A phenylalanine on one of the target's helices offers a binder a broad, nonpolar ring to pack against. The target is a bacterial polymerase nucleotidyl transferase domain-containing protein, and the starting design was a 76-residue minibinder.

Target: MNKNEVMQLLNSLSPDYARFGVKSIGLFGSMARDEARIDSDIDILVEFKDTPTFDSYMNLKFYLEDLLGRNVDLVEKETLHPSLCSNVESELIEIAALPTVFRRHIGK

Starting binder: SEKIKMLEEILEGVEDLVKKADDSKEAKEKAQELGELFIEVARQEEGDEEFQKLFKKIKDAFEKIYKKLEELERKQ

Predicted starting complex, target first:
């Protein structure tokens, strides 16, 4: 599975992200760089509209893992130190069709 | 630091649940309490690379206990 296949699957869920309270979601890490090993975790950056309950966070994680057939490291944007943000943002590929925001970074 | 120590204690608590849980309701309640504490602690400190590695260990441990809870519920 390559980054394009992952992004196709993630985009197919665009109607469902609102029920999880997701403000933005995207792919980063080795998969976004096309450097992933066959058994690598898929790194996904999420921003919620409000602080999630732990159950809602875990439900989203399992939902994504079911879709992708791979382990997902679901990283919340608010937990990232500023020193890591620029690296993550430089490789981040965001989902194109979230209902509350206009897309600014398409195809990265 | 104190935050790393708190996170390590959360990890230890979740790992103990993975090993010892045999009642799905009690284990779920404990896992939820530790999970809410984890969310709270993780948001109090923006996590550099060391913190993100520890966060991942904790998240992986939570995945194990949630999968075990699902298994225990099926036995009922």
């Amino acid at each position: 599975m390559n980054k394009n296949e992952v992004m196709q699957l993630l985009n197919s869920l665009s109607p469902d992200y609102a029920r999880f309270g997701v403000k933005s979601i995207g792919l980063f890490g080795s998969m976004a760089r096309d450097e992933a090993r066959i058994d690598s975790d898929i790194d996904i950056l999420v921003e919620f509209k409000d602080t999630p309950t732990f159950d809602s966070y875990m439900n989203l994680k399992f939902y994504l893992e079911d879709l992708l057939g791979r382990n997902v490291d679901l990283v919340e944007k608010e937990t990232l130190h500023p020193s890591l943000c620029s690296n993550v943002e430089s490789e981040l590929i965001e989902i194109a069709a979230l209902p509350t925001v206009f897309r600014r970074h398409i195809g990265k | 630091s104190e935050k790393i120590k708190m996170l390590e204690e959360i990890l230890e608590g979740v790992e103990d649940l993975v090993k010892k849980a045999d009642d799905s309701k009690e284990a779920k309640e404990k896992a939820q309490e530790l999970g809410e504490l984890f969310i709270e602690v993780a948001r109090q400190e923006e996590g550099d690379e060391e913190f993100q590695k520890l966060f991942k260990k904790i998240k992986d441990a939570f995945e194990k206990i949630y999968k075990k809870l699902e298994e225990l519920e099926r036995k009922q």

That phenylalanine is F54. The binder's second and third helices lay across it and nearby M58 and F62, while the loop between them met target T79 to P82. All structures and outcomes here are computed, and no affinity was measured. Below, labels such as F54 belong to the target unless marked as the binder's.

The first design swapped E to D at position 36, which hydrogen-bonded to the backbone of F54. Compared with the starting binder, it gave equivalent predicted binding and was not kept. The shorter acid made the same bond, though binder Q32 lost touch with D55.

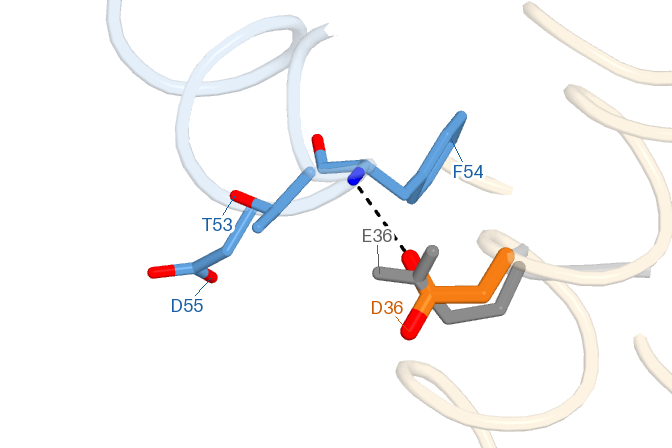
E to D at position 36 near T53, F54 and D55, with the old side chain gray, the new one orange and the target's residues blue. In every panel, a dashed line is a polar contact in that particular model; the text goes by what most predictions agree on, which may be fewer bonds.

Next came R to Y at position 43, where the arginine hydrogen-bonded to T51 and formed salt bridges with E76 and E78. With tyrosine in place, the binder was predicted to outbind the start, and it became the best design so far. The ring packed against T51, P52, E76, E78 and T79, and binder K59 switched its salt bridge from D73 to E76. Broad packing was probably worth more here than the arginine's charge pairs.

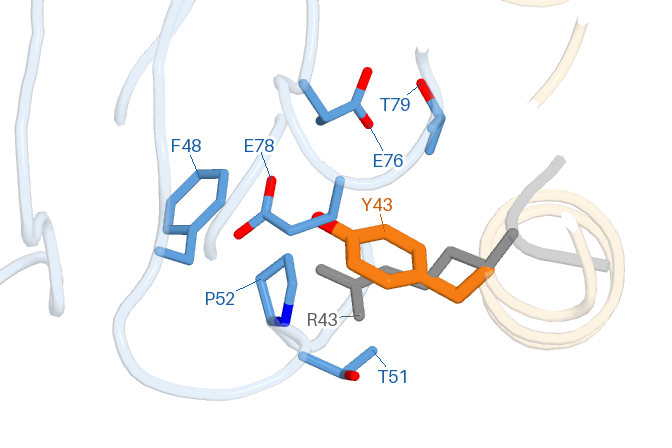
R to Y at position 43, with T51, P52, E76, E78 and T79.

Two swaps followed together: E to A at position 36, which touched T53 and F54, and F to E at position 55, which grazed T79. The pair greatly destabilized the modelled complex and was dropped. Alanine made no steady contact, and the new glutamate hydrogen-bonded to T79 but sat near the like charge of E76. Either could have been costly.

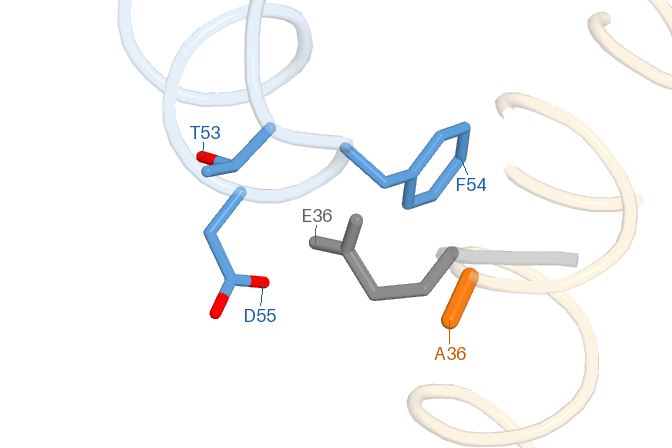
E to A at position 36, with T53, F54 and D55.

The next design swapped F to Y at position 62, which packed on F54 and M58. Predicted binding was looser than for the best design so far, so phenylalanine stayed. Tyrosine kept both contacts, but its hydroxyl may have been unwelcome in such nonpolar surroundings.

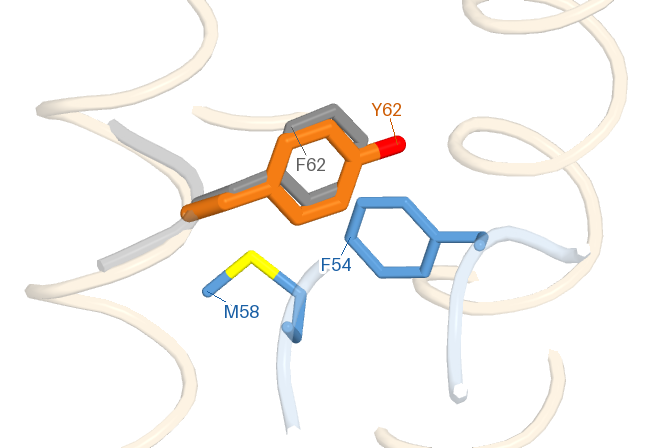
F to Y at position 62, beside F54 and M58.

F to D at position 38, which touched F54, was combined with E to G at position 63, which packed on K61 and F62 and paired with the charge of K61. This binder was predicted to fall far short and was discarded. It could not be placed reliably on the target, so there were no contacts to interpret. An acid replacing a nonpolar ring and a glycine loosening a helix are both plausible causes.

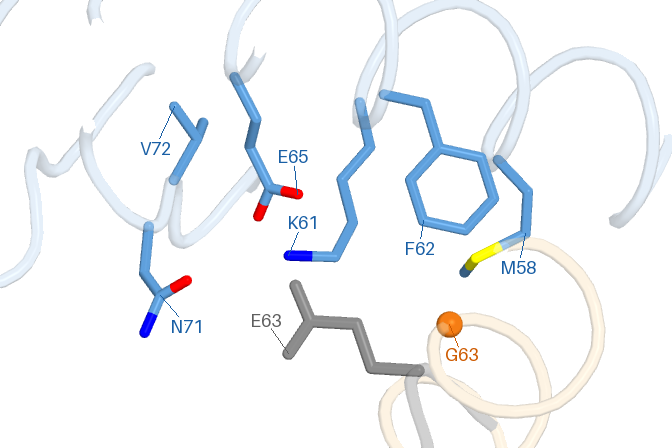
E to G at position 63, with M58, K61, F62 and E65.

In the binder's loop, E to G at position 46 came with G to E at position 47. The glutamate had packed on L80, H81 and P82, and the glycine had made backbone-to-backbone hydrogen bonds with T79 and H81. The swaps destabilized the computed complex and were not kept. Both positions now bonded to H81, but the packing and the T79 bond were gone, suggesting that the original order fitted better.

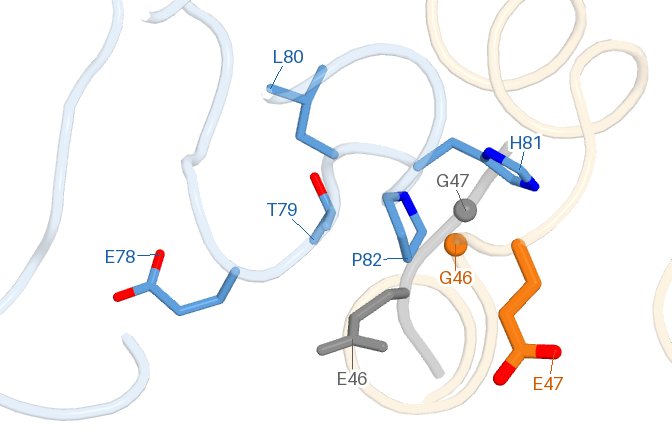
E to G at position 46 and G to E at position 47, along T79 to P82.

Then came Q to W at position 52, where glutamine hydrogen-bonded to the backbone and side chain of T79 and packed on L80. Predicted binding was far looser, and glutamine stayed. Tryptophan covered T79 through P82, but the glutamine's bonds vanished, as did both backbone bonds of binder G47. The bulky ring probably pushed the two loops out of register.

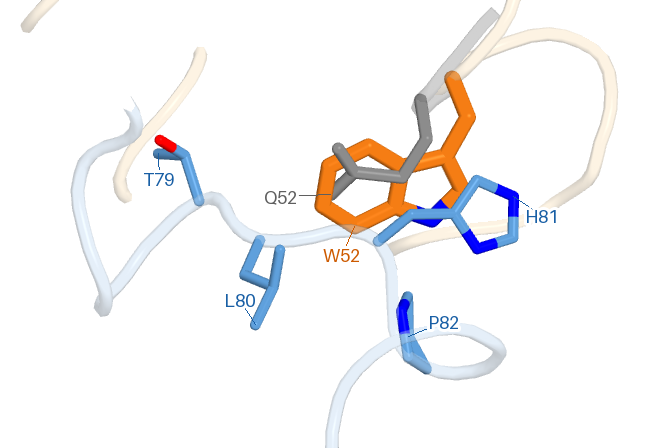
Q to W at position 52 near T79 to P82, with the old binder laid onto the new pose.

Another design paired E to T at position 46, against L80 to P82, with E to H at position 63, against K61 and F62 and near the like charge of E65. It was predicted to match the best design so far, which was retained. Threonine packed on T79 to H81, while histidine kept the K61 and F62 packing and exchanged the salt bridge for a hydrogen bond to E65. Neither glutamate seemed essential.

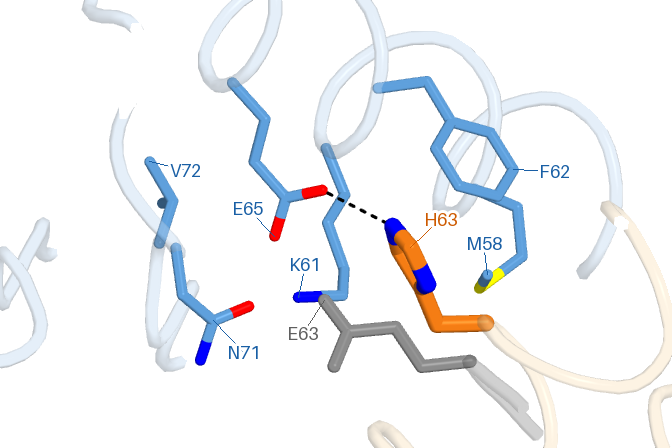
E to H at position 63, with K61, F62 and E65.

G to L at position 35 put a side chain where the binder had only brushed F54. It strongly destabilized the modelled complex and was dropped. Leucine packed on F54 and Y57, but the binder sat in a different pose, as though the original one had no room for it.

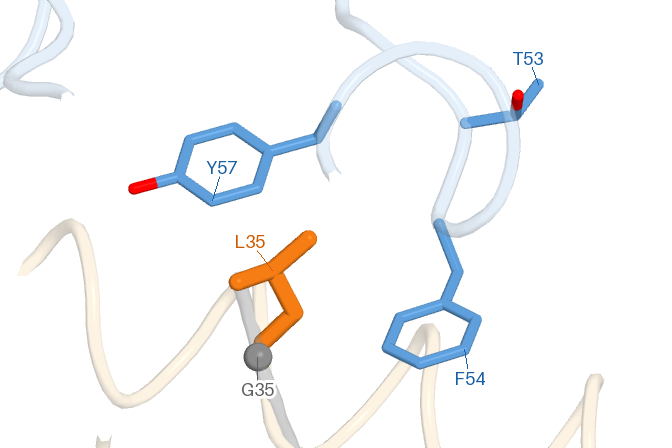
G to L at position 35 near T53, F54 and Y57, with the old binder laid onto the new pose.

I to F at position 39, which packed on F54, was tried with K to R at position 67, which packed on F62. Together they produced tighter predicted binding, and this became the best design so far. The new ring reached T53, F54, Y57 and E76, and the arginine added a salt bridge to E65. Both look useful, but neither was tested alone.

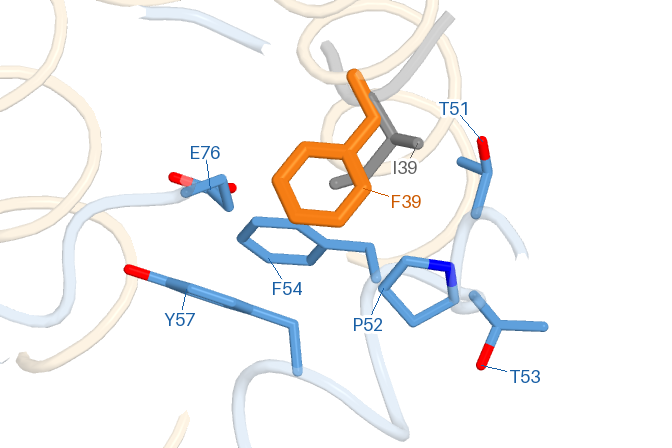
I to F at position 39, with T53, F54, Y57 and E76.

With E to R at position 70, which had scarcely reached F62, the binder was predicted to underperform the new best by a wide margin, so glutamate stayed. Arginine packed on F62 and paired with D66, yet the distant backbone bonds of binder G47 were lost. Perhaps gripping one end of the site shifted the other.

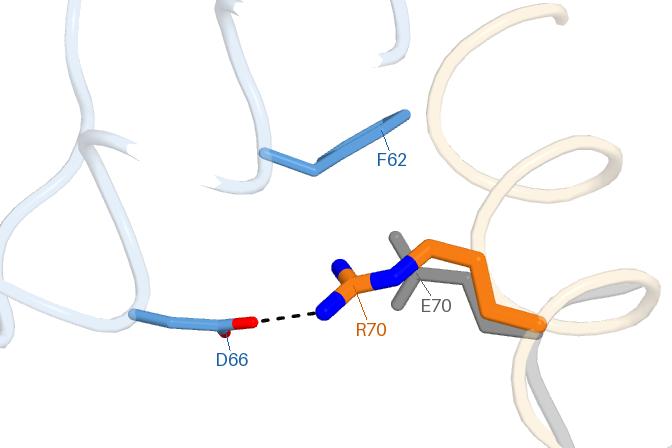
E to R at position 70 near F62 and D66, with the old binder laid onto the new pose.

Q to W at position 52, against T79 and L80, came up again, now with E to V at position 33, which had no steady target contact. The pair greatly destabilized the predicted complex and was set aside. Valine stayed clear of the target, while tryptophan again covered T79 to P82, and binder positions 47 and 52 lost their bonds to T79.

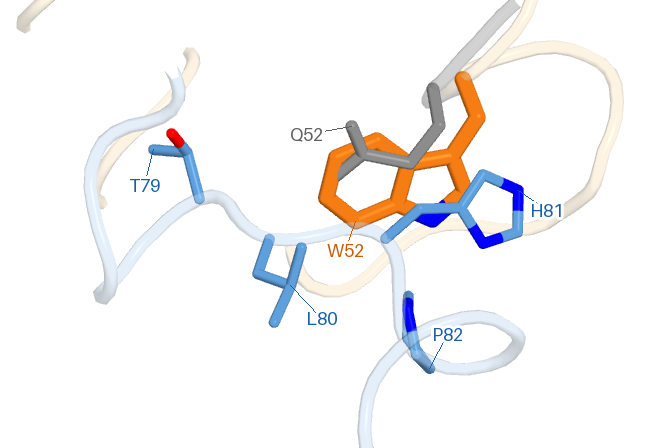
Q to W at position 52 beside T79 to P82, with the old binder laid onto the new pose.

K to E at position 57 changed another residue without a steady target contact. Predicted binding was equivalent, and the swap was not kept. Glutamate made no contact either, which likely explains why reversing the charge mattered so little.

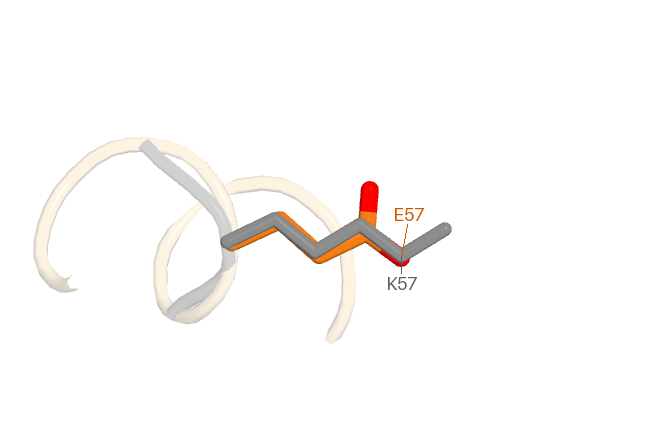
K to E at position 57, with no target residue close enough to be drawn.

The following design swapped F to L at position 62, against F54 and M58. It was predicted to bind far less well than the best design so far and was dropped. Leucine reached only F54, and binder G47 lost both backbone bonds. Taken with the tyrosine, this suggests a spot suited to a full ring with no polar tip.

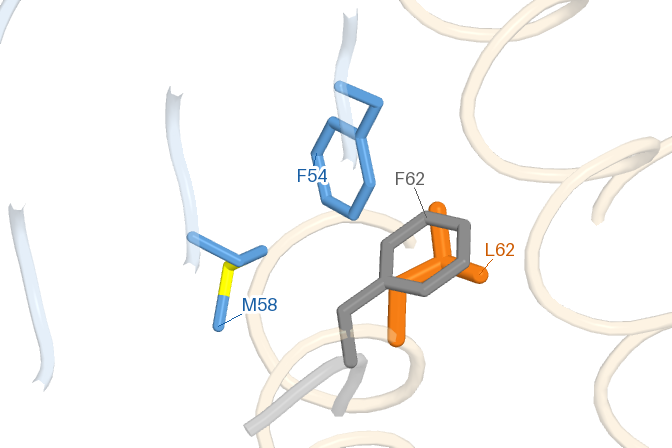
F to L at position 62, beside F54 and M58.

Q to E at position 52 changed the amide that bonded to the T79 backbone and packed on L80. This severely destabilized the computed complex, and glutamine stayed. Glutamate turned to the H81 backbone and L84, and binder G47 lost its backbone-to-backbone bonds. Neither replacement reproduced the T79 bond, so the amide's placement probably mattered as well as its size.

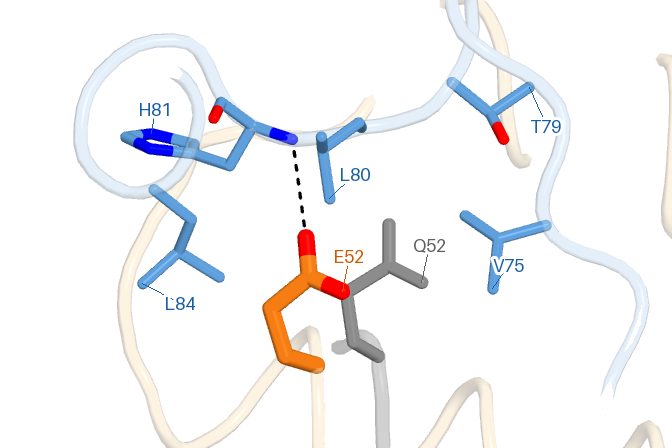
Q to E at position 52, with T79, L80, H81 and L84.

I to Q at position 4, away from the interface, was then combined with Q to W at position 52, against T79 and L80. Predicted binding was far looser, and neither was kept. Position 4 still made no steady contact. Tryptophan found a hydrogen bond to H81, but the T79 bond and both binder G47 bonds disappeared, much as with tryptophan alone.

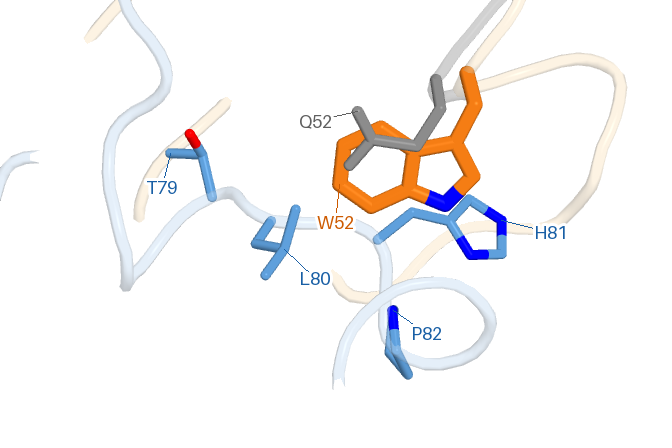
Q to W at position 52 next to T79 to P82, with the old binder laid onto the new pose.

K to E at position 59 came with E to V at position 63. The lysine had packed on Y57, bonded to the L74 backbone and paired with E76, while the glutamate had touched K61 and F62. The binder was predicted to underperform badly, and both swaps were dropped. The new glutamate hydrogen-bonded to Y57 but faced the like charge of D73, and valine touched only F62. Repulsion is a likely contributor, though the two effects cannot be separated.

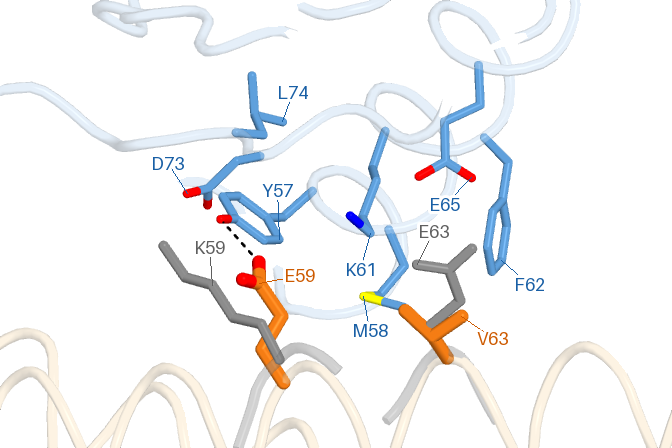
K to E at position 59 and E to V at position 63, with Y57, K61, F62, D73 and L74.

The best design overall carried R to Y at position 43, I to F at position 39 and K to R at position 67. It was predicted to bind far better than the start, with a confidently modelled interface.

Final binder: SEKIKMLEEILEGVEDLVKKADDSKEAKEKAQELGELFFEVAYQEEGDEEFQKLFKKIKDAFEKIYRKLEELERKQ

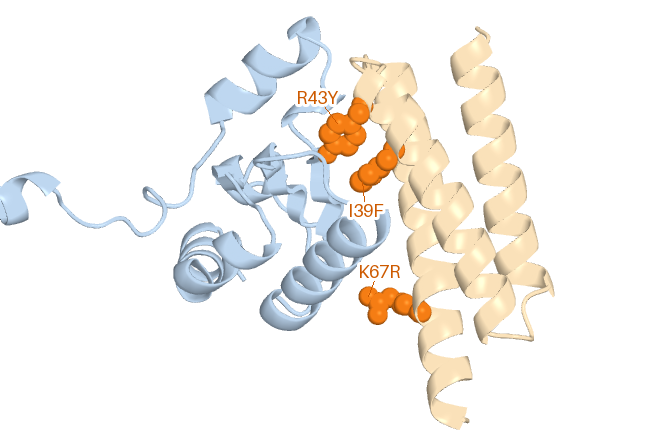
The final complex, with the target pale blue, the binder pale orange and the side chains that differ from the start as orange spheres.

For this target, the predictions favor aromatic packing around F54, M58 and F62, supplied by binder F38, F39, F62 and Y66, with binder Y43 extending the cover toward T51 and T79. Position 62 did best as phenylalanine, and position 35 as a glycine that leaves room for F54. The favored design also set lysine at position 59 near E76 and arginine at position 67 near E65, though neither was tested in isolation.

At the target's T79 to H81 stretch, the predictions favor glycine at binder position 47 and glutamine at position 52, both hydrogen-bonded to the target's backbone. They argue against bulk at positions 35 and 52, an acid at 52, arginine at 70, and probably new acids facing D73 or E76. Extra local contacts repeatedly failed to help when those backbone bonds were lost.